Substitutions in a minibinder against the anti-CBASS protein Acb1

A phenylalanine in the first helix of the target was the most distinctive residue of the site, ringed by side chains from two binder helices. The target was the anti-CBASS protein Acb1 from unclassified Straboviridae, possibly a single domain of it, and the binder had 63 residues. Every structure and every effect on binding described here was predicted by a model, and none was measured.

Target sequence: MKTFAQLVESMKGAYVGVRFDDESLKQLQNLQKMYKIPNPTPTKDMHSTVIYSRVPVDFPICDEVNQVVDRQVQFHVFNTRDGARALVLKIKSDYLTKRHELGTELGATYDFPDYIPHITLSYDVGDKQFSTKPFKLEKDLIIKSEYAEELNLNWKQSKD

Starting binder: QPSYEDLKRQARALFPYLQRKVRRELADVFGKEDPNEPVDFDDFFRAYRDWWQSQPPLSGPGQ

Here is the predicted structure of the unmutated complex.
Amino acid sequence: MKTFAQLVESMKGAYVGVRFDDESLKQLQNLQKMYKIPNPTPTKDMHSTVIYSRVPVDFPICDEVNQVVDRQVQFHVFNTRDGARALVLKIKSDYLTKRHELGTELGATYDFPDYIPHITLSYDVGDKQFSTKPFKLEKDLIIKSEYAEELNLNWKQSKD
Amino acid sequence: QPSYEDLKRQARALFPYLQRKVRRELADVFGKEDPNEPVDFDDFFRAYRDWWQSQPPLSGPGQ
């Protein structure tokens, strides 16, 4: 007999992210080089999260998007539970905010109190410090597409 | 951290999803002999809330 937890955990969580066009990726890579960012995120892995849900969500993916991100951005460091310091570029986009809100209305969970759209430039910058003063990008960042992945929240449960 | 209202909204979306995908298993969890007998949403919501409180935080690339 399955418990409620076993039933829900047999379902996959839901991930939705966006990808940026090639010129945006080049600009982001140039930022990583300019600021000598340790352990820089490879451009092929650069993205911004829309949905990171513990439960499944029937979210309608938009394969082709052409949305410009506000050029005013800022660095920010997230301290992870594992003790790493992840450096992100905080971005502003009405598109991302509205898509995240749609996910919420469709039942998505989110582990943090606020949705802060961002692009991770490094998952661990060690002790290096970065100015958080806002600055303006030289070129537009353009959201190209959305993509979905399943989250397997139960893959370690079978060992116990 | 999710508010009571957040949890209820999430449960309201998840409940019909599970009824479509795993009706028999959902019925069994709540002790229904007939899988077509409706599960009480209030019982489901209480179980969902209890499940959520027992979950570890997600770790993910988007954070």

That phenylalanine, Phe4, was surrounded by binder Val29 and Phe30 from helix 2 and Phe44, Ala47, Tyr48 and Trp51 from helix 3. Binder helix 1 lay across target Met11, Val55, Pro56 and Thr109, and the binder's tail reached target Arg54, Asp111 and Phe112. This starting design was the first lead.

R9F/F30W/A47E/Q63M seemed, in the prediction, to diminish affinity. Binder Arg9 had hydrogen-bonded to the backbone of target Thr104, whereas Phe9 only rested against Glu105. Trp30 scarcely reached target Phe4, and Glu47 put a charge beside that ring. Met63 traded target Phe112 for a backbone hydrogen bond to Tyr123. Disturbing the nonpolar surroundings of Phe4 was one plausible cost.

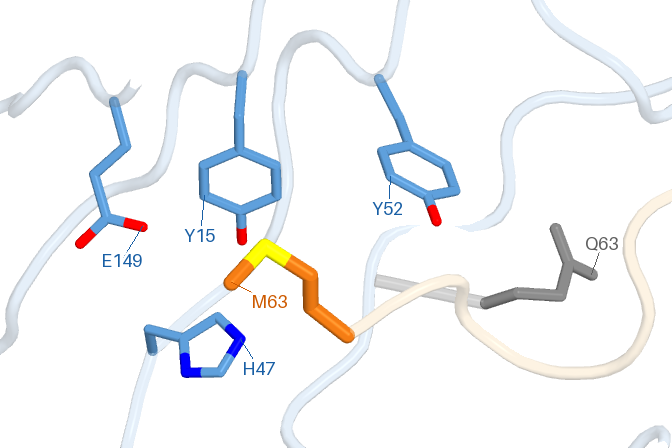
Q63M near target Tyr15, His47, Tyr52 and Glu149, with the old binder laid onto the new pose, the old side chain gray, the new one orange and target residues blue. Each close-up shows one of several predicted models, with close polar atoms joined by dashes; the text goes by what most predictions agree on, which may be fewer bonds.

V22H/D43R/L58R was flagged for a predicted affinity loss. Binder position 22 grazed target Leu7 before and after, and position 43 made no lasting contact. In the tail, Leu58 had lain against target Arg54 and Asp111, which Arg58 only brushed. Binder Leu14 also left target Val55, suggesting a looser fit beyond the substituted sites.

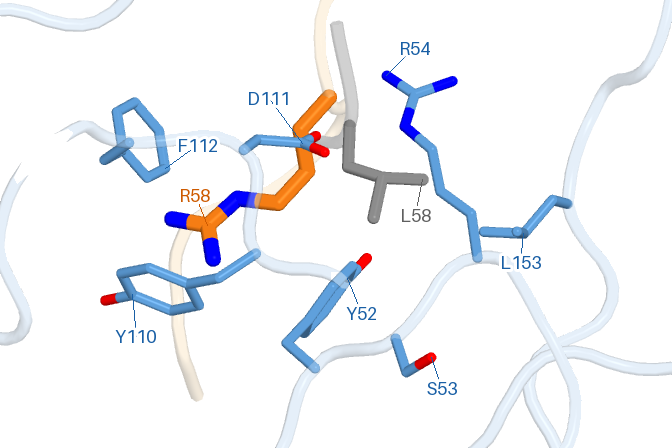
L58R with target Tyr52, Arg54, Asp111 and Phe112.

Carrying E25W/F44L/P57R/L58V, the binder was predicted to be far weaker than the current lead. The model could not place it reliably, so the new contacts were unknown. The design gave up the salt bridge from binder Glu25 to target Lys2 and the Phe44 ring beside target Phe4, and it altered two tail residues. Their separate costs could not be resolved.

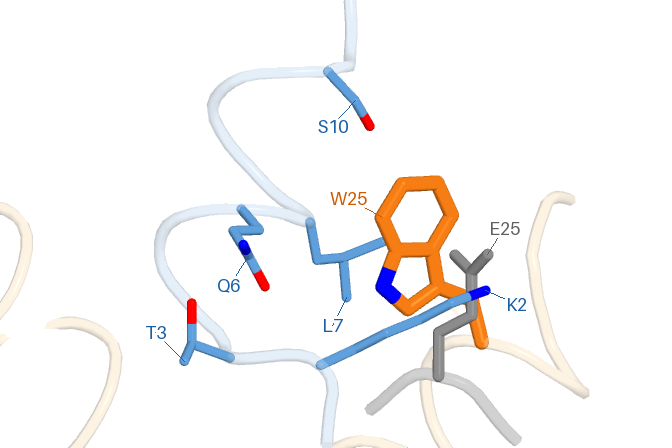
E25W with target Lys2, Thr3, Gln6, Leu7 and Ser10.

The computed outcome of L26Y/Y48F was a large loss of binding, again without a trustworthy placement. Binder Leu26 had touched target Leu7, and Tyr48 had touched Phe4. A tyrosine at 26 may have been too bulky, or the hydroxyl at 48 may have mattered, but the old contacts did not settle it.

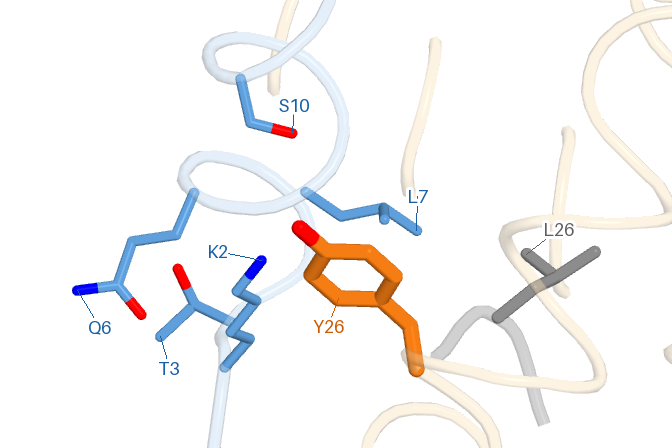
L26Y laid onto the earlier pose, with target Lys2, Thr3, Gln6, Leu7 and Ser10.

In the V22H/L58R variant, the modelled hold on the target was weaker. Binder His22 grazed target Leu7 as valine had. Arg58 now hydrogen-bonded to target Tyr52 and formed a salt bridge with Asp111, but sat near the like charge of Arg54. Binder Leu14 and Leu26 lost target Pro56 and Leu7, respectively, which may have outweighed the new polar bonds. The pair thus fell short even without D43R.

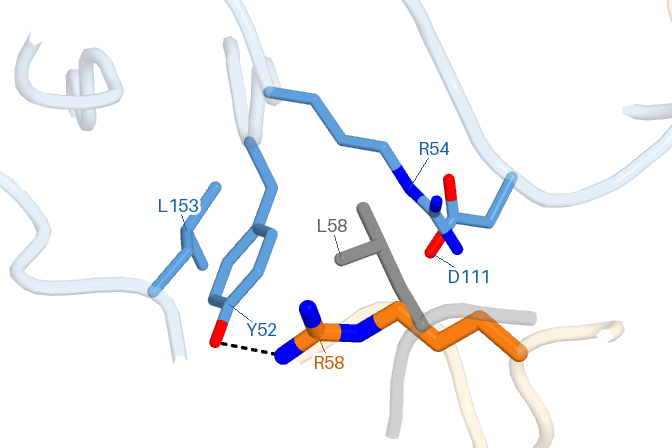
L58R with target Tyr52, Arg54, Asp111 and Leu153, the old binder laid onto the new pose.

Our model estimated that L14R/V29K/Q55A sharply diminished binding, and it found no dependable arrangement of the complex. Binder Leu14 had covered target Val55 and Pro56, Val29 had nestled among Lys2, Thr3, Phe4 and Leu7, and Gln55 had been marginal. Long, charged side chains probably suited those two largely nonpolar sites poorly, since burying a charge costs it its water.

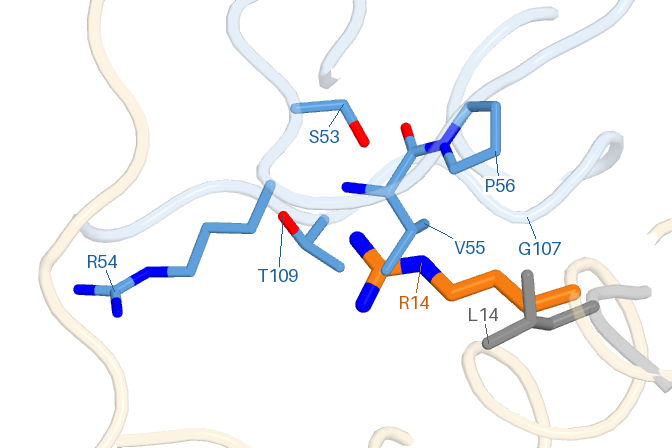
L14R laid onto the earlier pose, with target Arg54, Val55, Pro56 and Thr109.

P16G/L18M/V22H appeared to enhance predicted affinity. Binder position 16 stayed off the interface. Leu18 had touched only target Met11, while the longer, flexible Met18 also reached Leu7 and Val8. His22 settled against target Met11, and binder Lys21 gained a salt bridge to target Asp58. Fuller coverage of the target's first helix was a likely explanation, though no substitution was tested alone. All three were carried forward as the current lead.

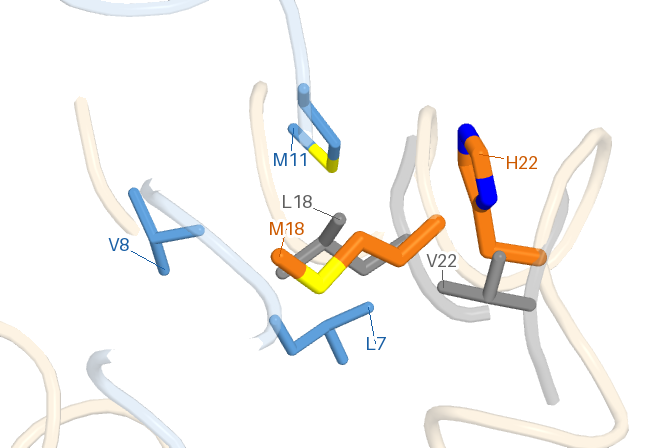
L18M and V22H with target Leu7, Val8 and Met11.

E25K/A47S/L58H drew a flag for a computed affinity loss. Reversing the charge at binder position 25 removed the salt bridge to target Lys2, although Lys25 touched Met1 and Leu7. Ser47 still met target Phe4, but with a more polar side chain. His58 reached target Trp155 while losing Tyr52 and a backbone hydrogen bond to Asp111. The lost polar bonds may have contributed.

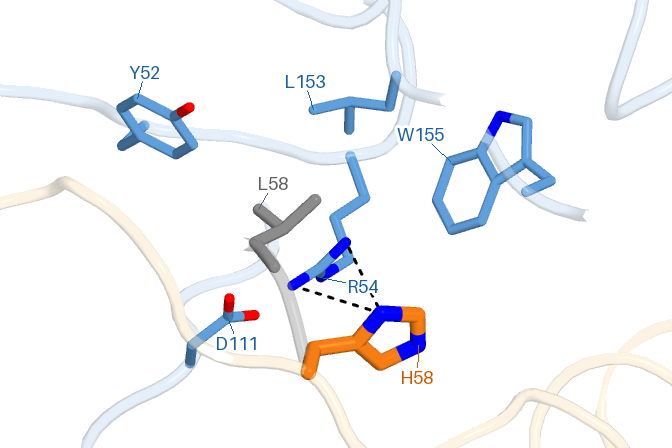
L58H with target Tyr52, Arg54, Asp111, Leu153 and Trp155.

With H22E/F30A/Q63I, the binder was expected to be much weaker than the current lead. Binder Glu22 kept the contact with target Met11, but Ala30 was too short to do more than graze Phe4. Ile63, replacing a loosely held glutamine, lay against target Phe78, Thr120 and Tyr123 and made backbone hydrogen bonds to His47 and Tyr123. These gains at the tail evidently did not offset the other changes, of which the missing ring beside Phe4 was a likely liability.

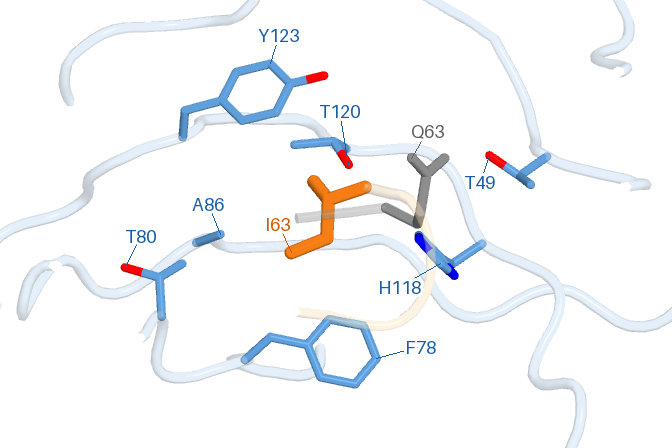
Q63I with target Phe78, Thr80, His118, Thr120 and Tyr123.

The predicted outcome of W52Y/Q63M was a gain in binding. In binder helix 3, the smaller Tyr52 kept target Thr109 and released Arg54. Met63 lay against target Phe78 and Thr80, with a backbone hydrogen bond to Tyr123, where glutamine had made only glancing contacts. A nonpolar terminus may have helped, but Q63M had also appeared in a weaker design and could not be credited alone. Both substitutions joined the current lead.

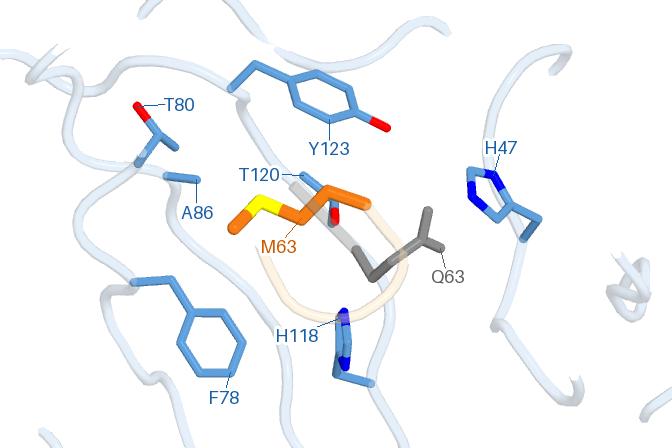
Q63M with target His47, Phe78, Thr80, Thr120 and Tyr123.

In the D6Q/W51F/L58R/M63Q variant, the computed hold on the target was stronger, and the binder shifted position. Its Gln6 just reached target Thr104. Phe51 gave up tryptophan's hydrogen bond to target Glu9 and its contact with Val55, but kept Phe4, Ala5 and Val8 and added Trp155. Arg58 left target Asp111 and hydrogen-bonded to the backbone of Trp155, still lying against that residue and close to the positive Arg54. The restored Gln63 made no lasting contact, so the terminal methionine's contacts were dispensable here.

Elsewhere, binder Leu14 gained target Val8 and Tyr48 gained Val55. The smaller ring at 51 may have allowed this new seating, which could also explain why L58R was accommodated after appearing in two weaker designs. This design became the current lead.

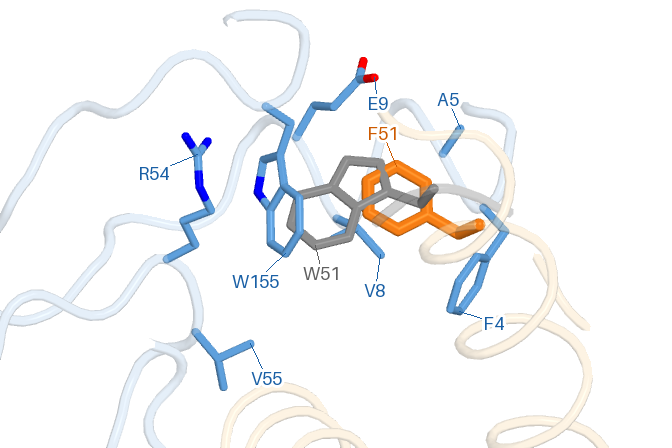
W51F with target Phe4, Ala5, Val8, Glu9, Val55 and Trp155.

The model estimated that V29T/A47V/G60I greatly diminished binding. Binder Thr29 hydrogen-bonded to the backbone of target Lys2 and kept Phe4, but lost valine's contacts with Thr3 and Leu7. Val47 still touched target Phe4, and Ile60 reached Phe78 and Thr80, which glycine had not. As with lysine earlier, polarity at 29 may have been costly, and the branched Val47 may have crowded Phe4.

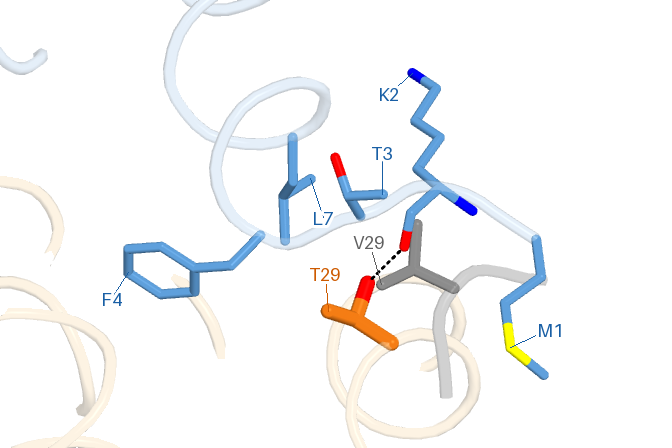
V29T with target Met1, Lys2, Thr3, Phe4 and Leu7.

A13M/F30M/S59I/P61I seemed to diminish modelled affinity severely. Binder Met13 rested on target Gly107 and Thr109, which alanine had hardly engaged, and Met30 retained Phe4. Ile59 lost serine's contact with target Phe112, and position 61 remained peripheral. The binder moved, and its Arg9, Gln10 and Leu14 lost target Glu105, Gly107 and Pro56, respectively. Added bulk at 13 might have displaced helix 1, though the design also removed a ring beside Phe4.

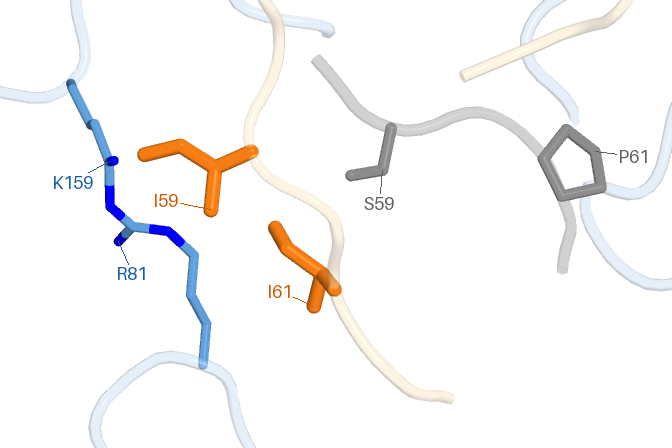
S59I and P61I with target Arg81 and Lys159, the old binder laid onto the new pose.

The flag on Q10N/H22Y/E25D/S59Y was a large predicted affinity loss. Binder Asn10 exchanged target Gly107 for a hydrogen bond to the Tyr110 backbone. Tyr22 added target Leu7 to Met11, Asp25 preserved the Lys2 salt bridge, and Tyr59 moved from target Phe112 to target Tyr52. These local changes did not explain so large a drop, but the binder shifted and its Leu14 traded target Val8 and Pro56 for Val55.

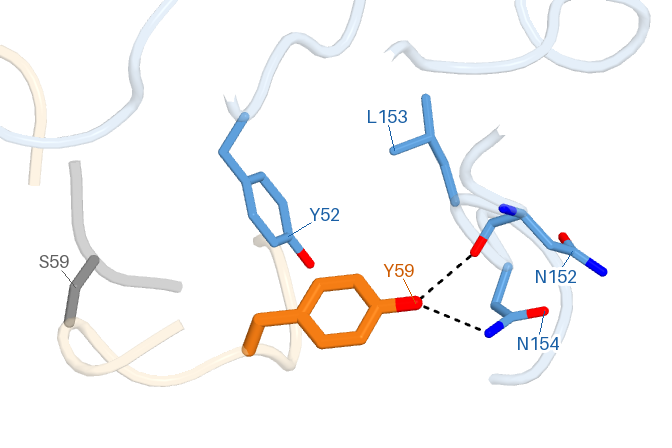
S59Y with target Tyr52, Asn152, Leu153 and Asn154, the old binder laid onto the new pose.

Carrying Y48N/F51L/R58K, the binder was computed to be far weaker than the current lead. Its Asn48 kept target Phe4 but lost Val55, and Leu51 no longer reached Glu9 or Trp155. Lys58 lost arginine's contact and hydrogen bond with target Trp155. The binder shifted, plausibly because two rings of helix 3 and the tail's attachment were removed together.

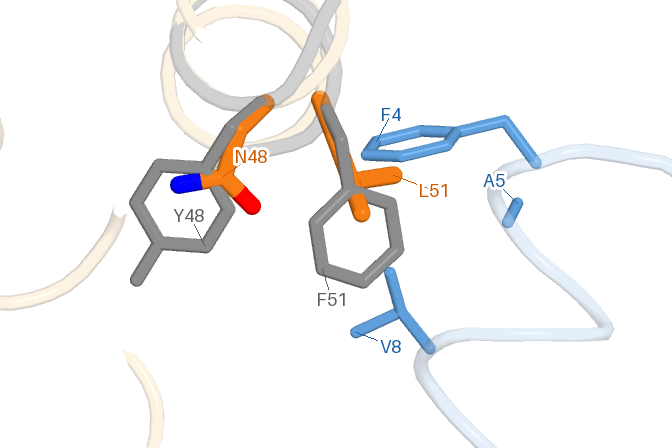
F51L and Y48N with target Phe4, Ala5 and Val8, the old binder laid onto the new pose.

The modelled outcome of Q10K/F51L/Q55A was a large loss of binding. Binder Lys10 kept target Thr109, lost Gly107 and brought a positive charge near Arg54. Leu51 retained target Trp155 this time but again lost Glu9, while Ala55 gave up glutamine's contact with Trp155. The binder shifted once more. Both F51L designs fared poorly, which suggested a preference for a ring at 51 without isolating it.

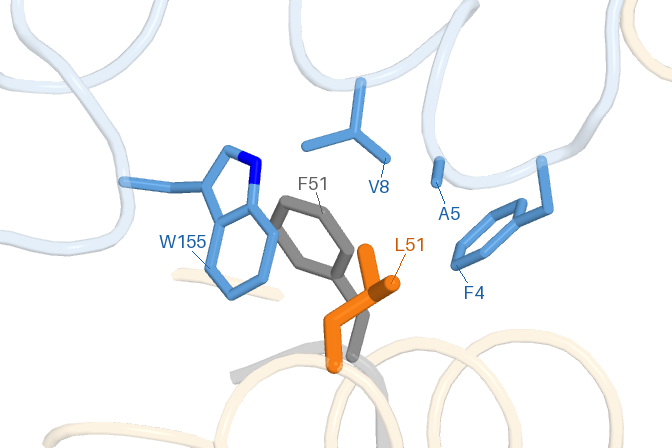
F51L with target Phe4, Ala5, Val8 and Trp155, the old binder laid onto the new pose.

The best design overall carried D6Q/P16G/L18M/V22H/W51F/W52Y/L58R relative to the start. It was predicted to bind far better than the starting binder, with a confidently modelled interface.

Final binder: QPSYEQLKRQARALFGYMQRKHRRELADVFGKEDPNEPVDFDDFFRAYRDFYQSQPPRSGPGQ

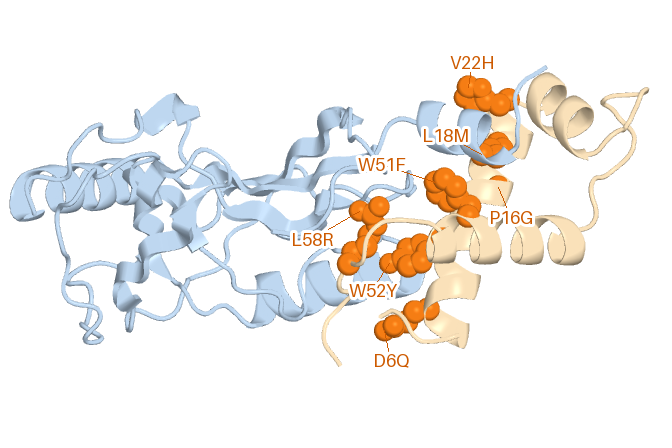
The whole final complex, with the target pale blue, the binder pale orange and side chains that differ from the start as orange spheres.

The predictions favored a binder that enclosed the nonpolar face of the target's first helix. Target Phe4 was best served by nonpolar Val29, small Ala47 and aromatic rings at binder positions 30, 44, 48 and 51. Target Leu7, Val8, Met11 and Pro56 were covered by binder Leu14, Tyr17, Met18 and His22, with Glu25 supplying an acid for target Lys2. On the other flank, binder Phe51, Tyr52, Gln55 and Arg58 gathered around target Trp155.

Because substitutions always came in groups, the cautions applied to combinations. The predictions disfavored designs that put charged or polar side chains at binder positions 14, 29 or 47, replaced the rings at 30, 44 or 48, used leucine at 51, or placed lysine at 10 near target Arg54. New hydrogen bonds or tail contacts did not rescue designs that loosened the nonpolar cover around target Phe4 and Leu7.